The starting design was a 79-residue minibinder that rested its second and third helices against a largely hydrophobic helical patch on an acyltransferase from Chloroflexota.

Target sequence: MGLYLRRQAATPWRYLLEQALQLAVGWVPTVVGIALRAALYRLMMRLDGLVAIEPGVRLRFANQIHLGRGAYLDEGVYLHACPQGIEIGENTYLMHHAELHVYNFRDLPHAFIRIGRNGLISEFNVLRGQGGITIGDNVYTAPLVQILAVNHVYDDPTRPIIEQGITAEGIVIEDDAWIGAGAIILDGVRVGRGAVVAAGAVVAADVPPHTVVGGVPAKVIRSIDGQPPASTKDRTIY

Starting binder sequence: SFSRRSMDEAYRRLANKYIPNDEDLRIAFAMIHAFLASQYEKAPPGQQPSFAREAIQFLEEVAKIFAIVAEILEARRKQ

Here is the predicted structure of the unmutated complex.
């Protein structure tokens, strides 16, 4: 029981508050439910104005979650801010079943997830924030994207990998980037401003600004120079 | 008897009484009233007076809850 509670909320009393609020109004459909949650959830989390939270959203460590004005959380979104913290900027949308988990049960000094303004985190995205995830403004991630700011150490062949610990360097996705469907962004990567990651790519190295990368491992396909592609097929990267 | 006008009058009175100084809570309350008004117009004419009565009761409970929320948040700002 004690370990379970420590992984759900900052204190037992906050666990009760957060679960009671989500039980009371977390299920309420229609604009009535949105309005009730926009008002009552201010008691357990930081809201900078009106937000739209759909039914079935699950929140853990809600006191460490900050939503900007106009943020939207679709059905089935899971936010686990344990500990410190999740920040979602103004008018950023998390679509259904996006999962944001800071996952810091090891006292990591830089664990967090921060997403800037006017972003779109599409359906079934998975973000693991052990090393910190910073996503800038106007970033679009397509469905089924994984952003994983953690690795396991495996250097000692005489011991099980699970016993060797983790590294968590962090991930930065700069403003205006577009991350294609099913792409995987690995720990330690910086995706530059306005970069495009093709669908299904596995990004294991930094992506320069205004650059299209693709493949496994991802490699530069071309620079973005402002000219439209010669055909529609050249536009279809995600 | 209870009518759409009764709902609108109750909405204005309750908003001013319980939520005078919190713009976001007033907008949230207006969203609830607008939804209930929409449901009133869809209800069969014979059921509209009872719907309006229940809607006014619901609006009053919501306004009181929003007043409590506003008081708690104000108290936290003063700490």
């Amino acid at each position: 029981m004690g370990l379970y509670l420590r992984r759900q909320a900052a204190t037992p009393w906050r666990y009760l508050l957060e679960q009671a609020l989500q039980l009371a109004v977390g299920w309420v459909p229609t604009v009535v439910g949105i309005a009730l949650r926009a008002a009552l959830y201010r008691l357990m989390m930081r809201l900078d104005g009106l937000v739209a939270i759909e039914p079935g959203v699950r929140l853990r460590f809600a006191n460490q979650i900050h939503l900007g004005r106009g943020a939207y959380l679709d059905e089935g979104v899971y936010l686990h801010a344990c500990p410190q913290g999740i920040e979602i900027g103004e008018n950023t949308y998390l679509m259904h079943h996006a999962e944001l988990h800071v996952y810091n049960f090891r006292d990591l000094p830089h664990a967090f997830i921060r997403i800037g303004r006017n972003g779109l985190i599409s359906e079934f995205n998975v973000l693991r924030g052990q090393g910190g995830i910073t996503i800038g403004d106007n970033v679009y991630t397509a469905p089924l994207v994984q952003i994983l700011a953690v690795n396991h150490v495996y250097d000692d062949p005489t011991r099980p990998i699970i016993e060797q610990g983790i590294t968590a360097e962090g991930i930065v996705i700069e403003d205006d980037a577009w991350i294609g469907a099913g792409a995987i962004i690995l720990d330690g990567v910086r995706v530059g401003r306005g970069a495009v990651v093709a669908a299904g790519a596995v990004v294991a190295a930094d992506v320069p600004p205004h650059t299209v990368v693709g493949g496994v491992p991802a490699k530069v396909i071309r620079s973005i120079d402002g000219q439209p592609p010669a055909s529609t097929k050249d536009r279809t990267i995600y | 008897s209870f009518s759409r006008r009764s709902m609108d009058e109750a909405y204005r009175r309750l908003a001013n009484k319980y939520i005078p100084n919190d713009e976001d809570l007033r907008i949230a309350f207006a969203m609830i009233h607008a939804f209930l008004a929409s449901q009133y117009e869809k209800a069969p004419p014979g059921q509209q007076p009872s719907f309006a009565r229940e809607a006014i009761q619901f609006l009053e409970e919501v306004a009181k809850i929003f007043a409590i929320v506003a008081e708690i948040l104000e108290a936290r700002r003063k700490q």

The binder's second helix laid L25, A28, M31, I32 and F35 along the target between T30 and R42, while its third helix covered the target's V32, L36, A39, L40 and L43. Around this nonpolar center, binder D22 and D24 formed salt bridges with target R42 and R69, respectively, and binder R76 hydrogen-bonded to the backbone of target L43. All structures and binding outcomes described here were computed, and none was measured. Each round applied one or more swaps to the best design so far.

## Round 1: position 27

The first swap was I to E at position 27, in the second helix, where isoleucine had touched target L50. The predicted effect was positive, and the swap was kept. Glutamate still lay against L50, so the contacts did not explain the gain, although a charged tip may have suited the solvent at this edge of the interface.

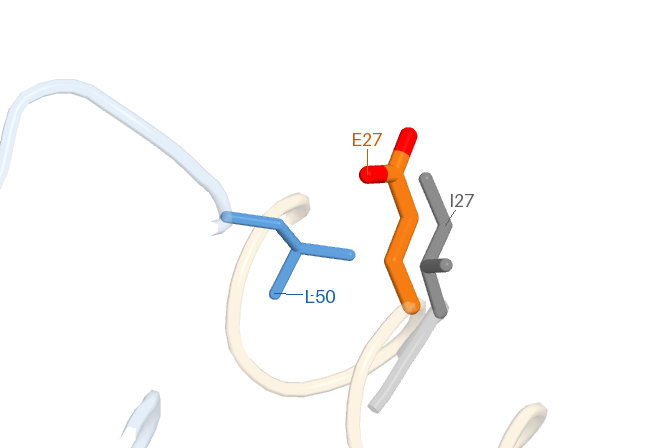
I to E at position 27 beside target L50, with the old side chain gray, the new one orange and the target blue. Here and below, any dashes link polar atoms that lie close in one sampled model; the description keeps to bonds found in a majority of the models.

## Round 2: positions 27, 31 and 73

This round combined E to V at position 27, M to I at position 31 and L to Y at position 73. On the target, the glutamate had touched L50, the methionine V31 and A35, and the leucine R42. Predicted binding was much weaker, and the swaps were discarded. The binder could not be placed reliably. Two β-branched residues in a helix, or a bulky ring near target R42, might have been responsible.

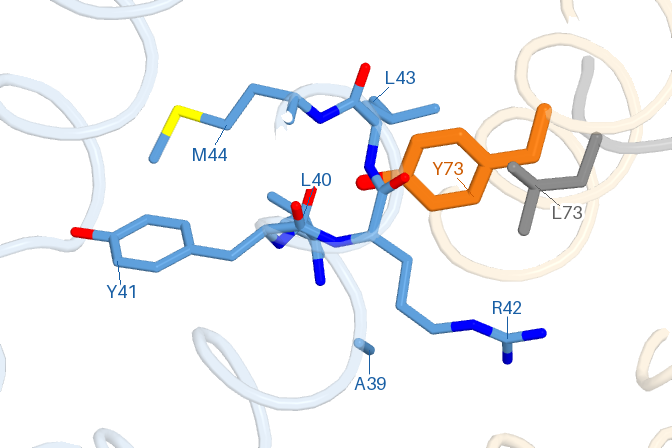
L to Y at position 73, overlaid on the earlier pose near target residues A39 to M44.

## Round 3: position 65

In the third helix, I to Y at position 65 replaced a side chain resting on target L40. The swap was computed to be unfavorable, so isoleucine stayed. Tyrosine made no lasting contact with the target, suggesting that its ring fitted poorly where the smaller aliphatic group had sat.

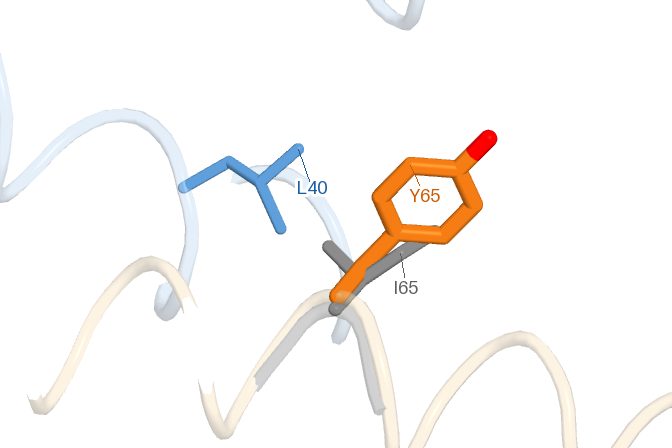
I to Y at position 65, with target L40.

## Round 4: positions 65 and 76

I to V at position 65 was paired with R to V at position 76. The isoleucine had touched target L40, and the arginine had hydrogen-bonded to the backbone of target L43. The predicted effect was negative, and neither swap was kept. Binder V65 still reached L40, but V76 had no stable partner. Losing the hydrogen bond was a plausible cause, though thinner packing at position 65 could also have contributed.

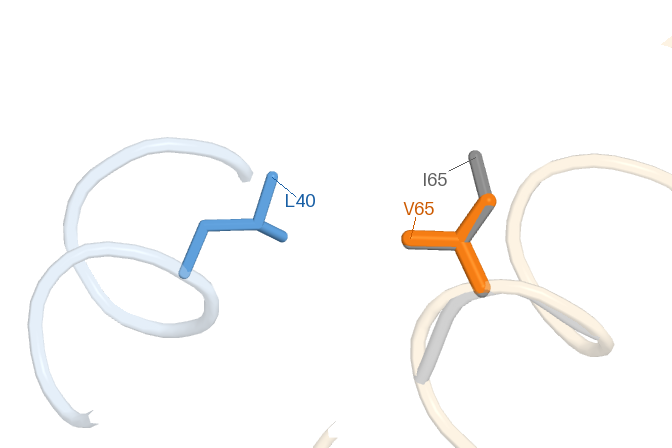
I to V at position 65, with target L40.

## Round 5: positions 32 and 35

The second helix received I to H at position 32 and F to N at position 35. The isoleucine had sat among target V32, A35 and L36, and the phenylalanine had covered target T30, V31 and V32. The pair was computed to be strongly unfavorable and was dropped. No dependable complex emerged, probably because polar groups now faced a surface offering few hydrogen bonds to repay their burial.

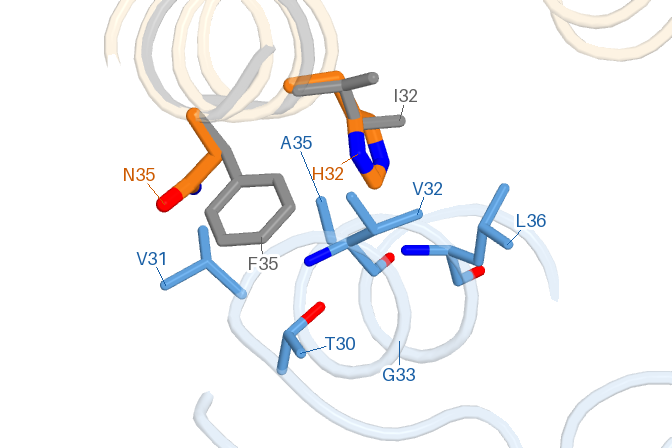
I to H at position 32 and F to N at position 35, overlaid on the earlier pose near target T30, V31, V32, A35 and L36.

## Round 6: position 22

D to L at position 22 changed the loop residue that formed a salt bridge with target R42. Predicted binding became far weaker, and aspartate was retained. The variant had no convincing bound position. Leucine cannot pair with a positive charge, so the loss may have reflected a missing anchor at the rim.

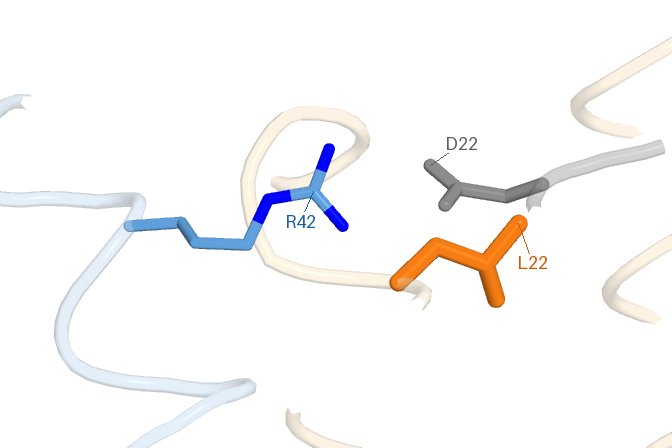
D to L at position 22, overlaid on the earlier pose beside target R42.

## Round 7: position 38

S to T at position 38 altered a second-helix residue with no regular target contact. Predicted binding was essentially unchanged, and the swap was not adopted. Threonine also stayed clear of the target, presumably leaving its extra methyl group little to contribute.

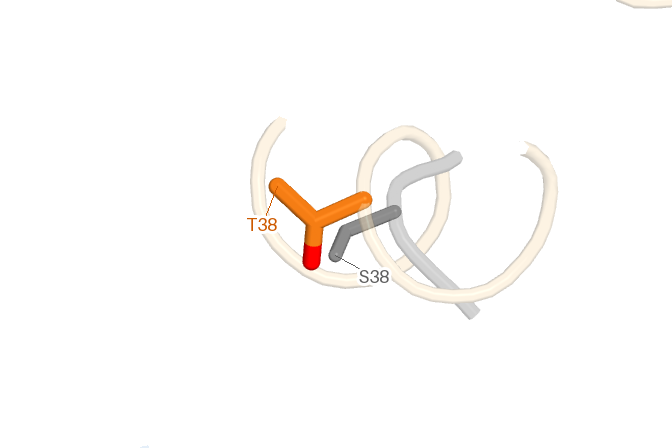
S to T at position 38, with no target residue near enough to show.

## Round 8: position 22

D to E at position 22 lengthened the binder's salt-bridge partner for target R42 by one methylene group. The predicted effect was strongly negative, and aspartate stayed. No reliable binding arrangement was found despite the conserved charge. Together with the leucine result, this suggested that aspartate's short reach, or its influence on loop shape, mattered in this design.

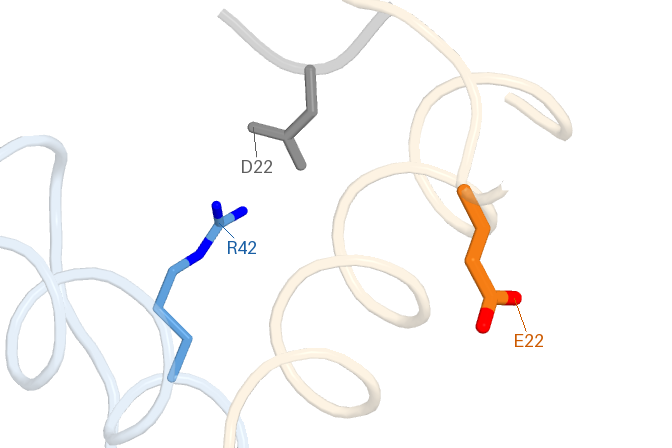
D to E at position 22, overlaid on the earlier pose beside target R42.

## Round 9: positions 32, 35 and 58

Three swaps came together: I to W at position 32, F to Y at position 35 and F to L at position 58. All three original residues had touched target V32, with the first also reaching A35 and L36 and the second T30 and V31. The set was computed to be highly unfavorable and was rejected. The binder's placement became uncertain. Tryptophan may have overfilled the center of the interface, but its effect was not isolated.

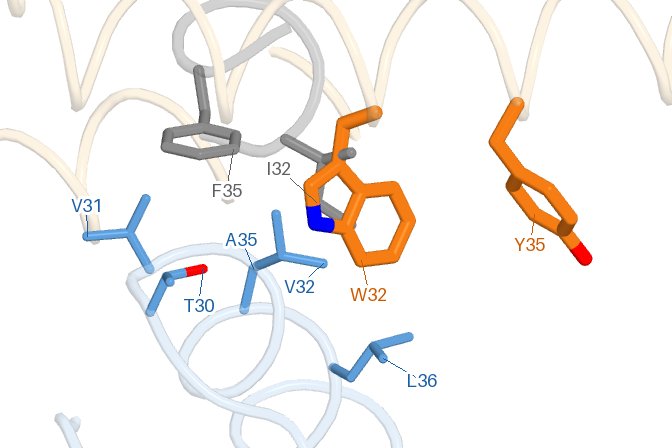
I to W at position 32 and F to Y at position 35, with target T30, V31, V32, A35 and L36.

## Round 10: positions 11, 28 and 54

Each helix took one swap: Y to F at position 11, A to L at position 28 and E to L at position 54. Only the alanine had consistently touched the target, at A35. Predicted binding was stronger, and all three were carried forward.

Binder L28 reached target A35, A38, A39 and L50, while F11 and L54 remained outside the interface. The salt bridge to target R42 passed from binder D22 to D24, and binder M31 lost contact with target A35. Leucine probably filled space above the target's small alanines, although the other swaps may have helped through the binder's fold.

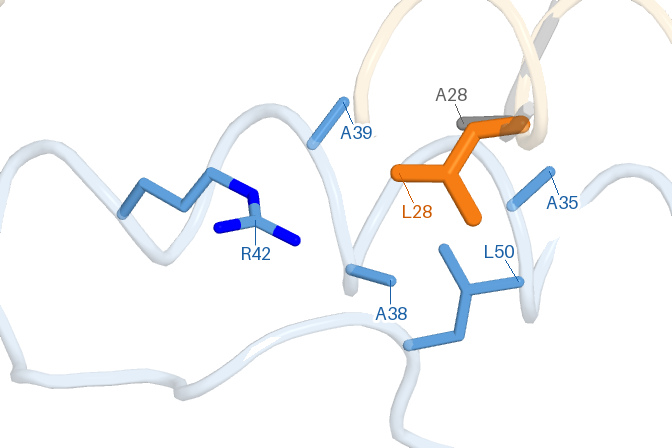
A to L at position 28, with target A35, A38, A39, R42 and L50.

## Round 11: positions 24 and 58

D to Q at position 24 accompanied F to I at position 58. The aspartate had lain against target R42 and G49, forming a salt bridge with the former, and the phenylalanine had touched target V32. The predicted effect was large and negative, so both were discarded. Binder Q24 touched R42 without a salt bridge, D22 regained that bridge, and I58 no longer held contact with the target. Either the lost charge or the lost packing could have accounted for the decline.

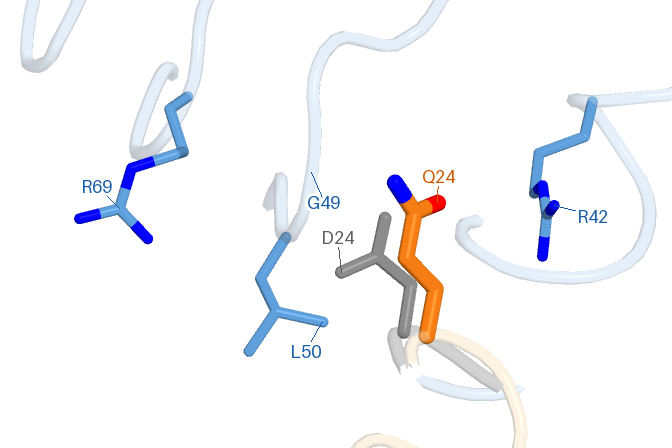
D to Q at position 24, with target R42, G49, L50 and R69.

## Round 12: positions 38 and 61

S to T at position 38 returned, now with E to R at position 61 in the third helix. Neither original residue had a persistent target contact. The pair was computed to be favorable and joined the best design so far. Neither new residue engaged the target, so the contacts offered no explanation. Threonine's earlier neutrality hinted at a role for the charge reversal, but that test had used a different background.

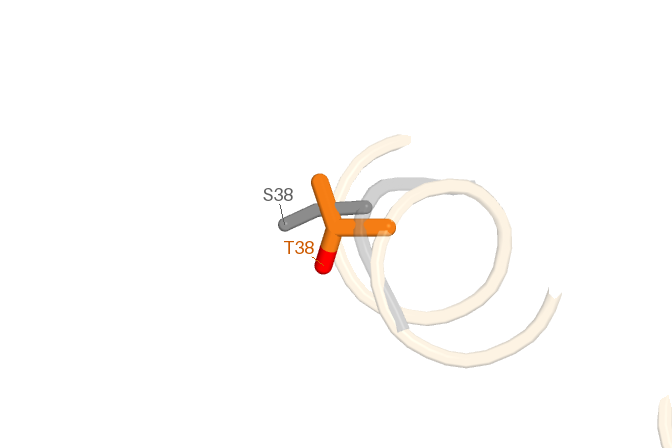
S to T at position 38, with no target residue close enough to draw.

## Round 13: positions 24, 28 and 73

The swaps were D to H at position 24, L to W at position 28 and L to D at position 73. Binder D24 had paired with target R42 and touched G49, binder L28 had covered target A35, A38, A39 and L50, and binder L73 had leaned on R42. Predicted binding was much weaker, and the set was dropped. No trustworthy complex was obtained. A broken salt bridge, crowding by tryptophan and lost leucine packing were all possible causes.

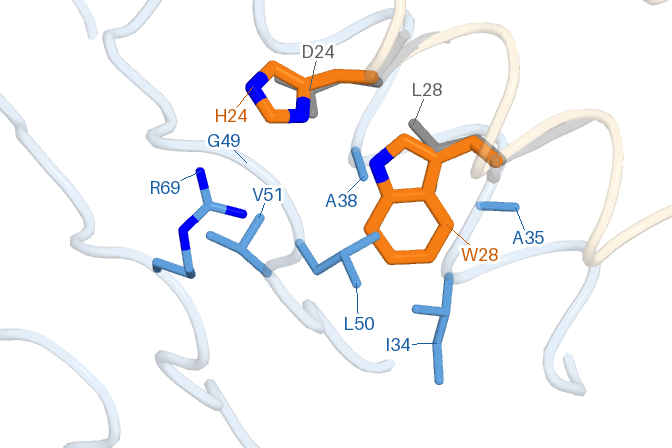
L to W at position 28 and D to H at position 24, with target residues including A35, A38, G49, L50 and R69.

## Round 14: position 27

E to D at position 27 shortened the acidic side chain lying against target L50. The predicted effect was neutral, and glutamate remained. Aspartate preserved the contact, suggesting that side-chain length mattered little between the two acids here.

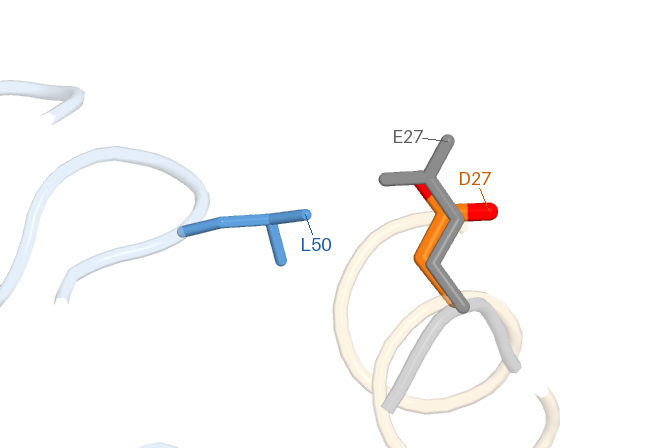
E to D at position 27, with target L50.

## Round 15: positions 32 and 58

I to Y at position 32 was combined with F to M at position 58. Both original residues had touched target V32, and the isoleucine had also met target A35 and L36. The combination was computed to be very unfavorable and was not kept. The model could not settle the binder on the target. An aromatic ring may again have been too large at position 32, though the loss of binder F58 was also shared with round 9.

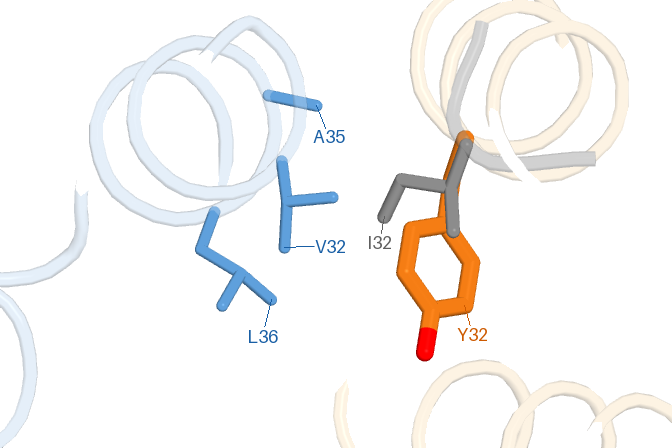
I to Y at position 32, with target V32, A35 and L36.

## Round 16: position 35

F to Y at position 35, this time alone, added a hydroxyl to the ring covering target T30, V31 and V32. Predicted binding stayed about the same, and phenylalanine was retained. Tyrosine met the same residues, so the ring appeared to be the useful feature. This also made the swap an unlikely sole cause of the loss in round 9.

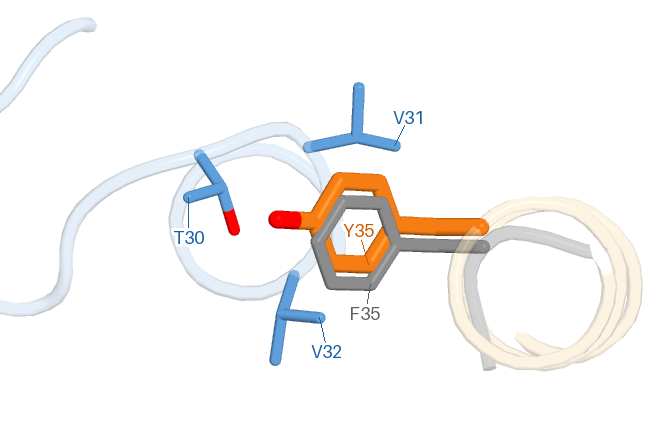
F to Y at position 35, with target T30, V31 and V32.

## Round 17: positions 28 and 32

L to V at position 28 came with I to E at position 32. The leucine had spanned target A35, A38, A39 and L50, and the isoleucine target V32, A35 and L36. The predicted effect was sharply negative, and both swaps were rejected. No credible bound arrangement remained. Valine may have left a gap, and glutamate would probably have buried an unpaired charge.

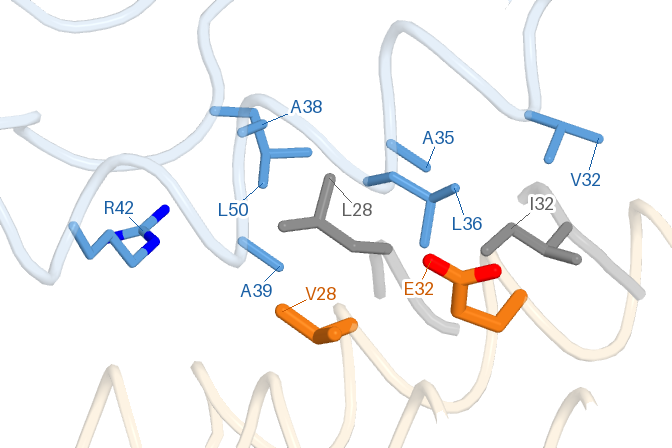
L to V at position 28 and I to E at position 32, overlaid on the earlier pose near target V32, A35, L36, A38, A39 and L50.

## The resulting design

The best design overall came from round 12. It carried I to E at position 27, Y to F at position 11, A to L at position 28, E to L at position 54, S to T at position 38 and E to R at position 61. Its predicted binding was far stronger than that of the starting design, and its interface was modelled with confidence.

Final binder sequence: SFSRRSMDEAFRRLANKYIPNDEDLRELFAMIHAFLATQYEKAPPGQQPSFARLAIQFLERVAKIFAIVAEILEARRKQ

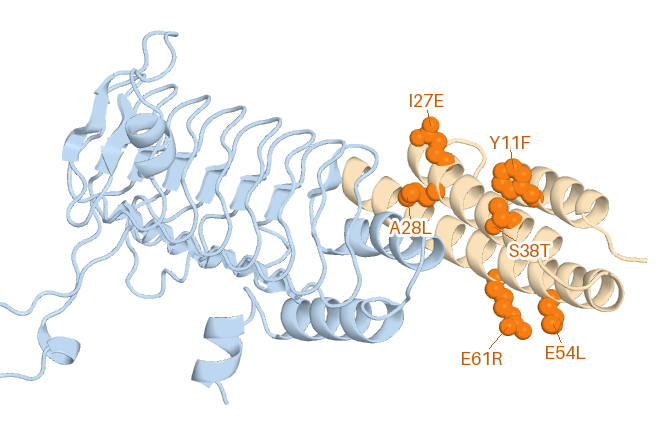
The whole final complex, with the target pale blue, the binder pale orange and the side chains changed from the start as orange spheres.

## What the predictions favored

The predictions favored a closely fitted hydrophobic center on the binder: leucine at 28 over the target's alanines, isoleucine at 32, phenylalanine or tyrosine at 35, phenylalanine at 58 and isoleucine at 65. Binder L25, M31, V62, F66, V69, I72 and L73 completed that surface, though none was tested alone. At the rim, the favored binder had an acid at 27, aspartate at 24 paired with target R42, and arginine at 76 reaching the target backbone. Aspartate was also preferred at 22, at least while it held the salt bridge.

The changes to avoid, by these predictions, were tyrosine at 65 and leucine or glutamate at 22. Combined swaps added more tentative warnings against polar or aromatic residues at 32, tryptophan or valine at 28, and removal of the binder's D24, F58 or R76. Overall, this target appeared to favor nonpolar side chains sized to its helical surface, with charged groups kept to the edges.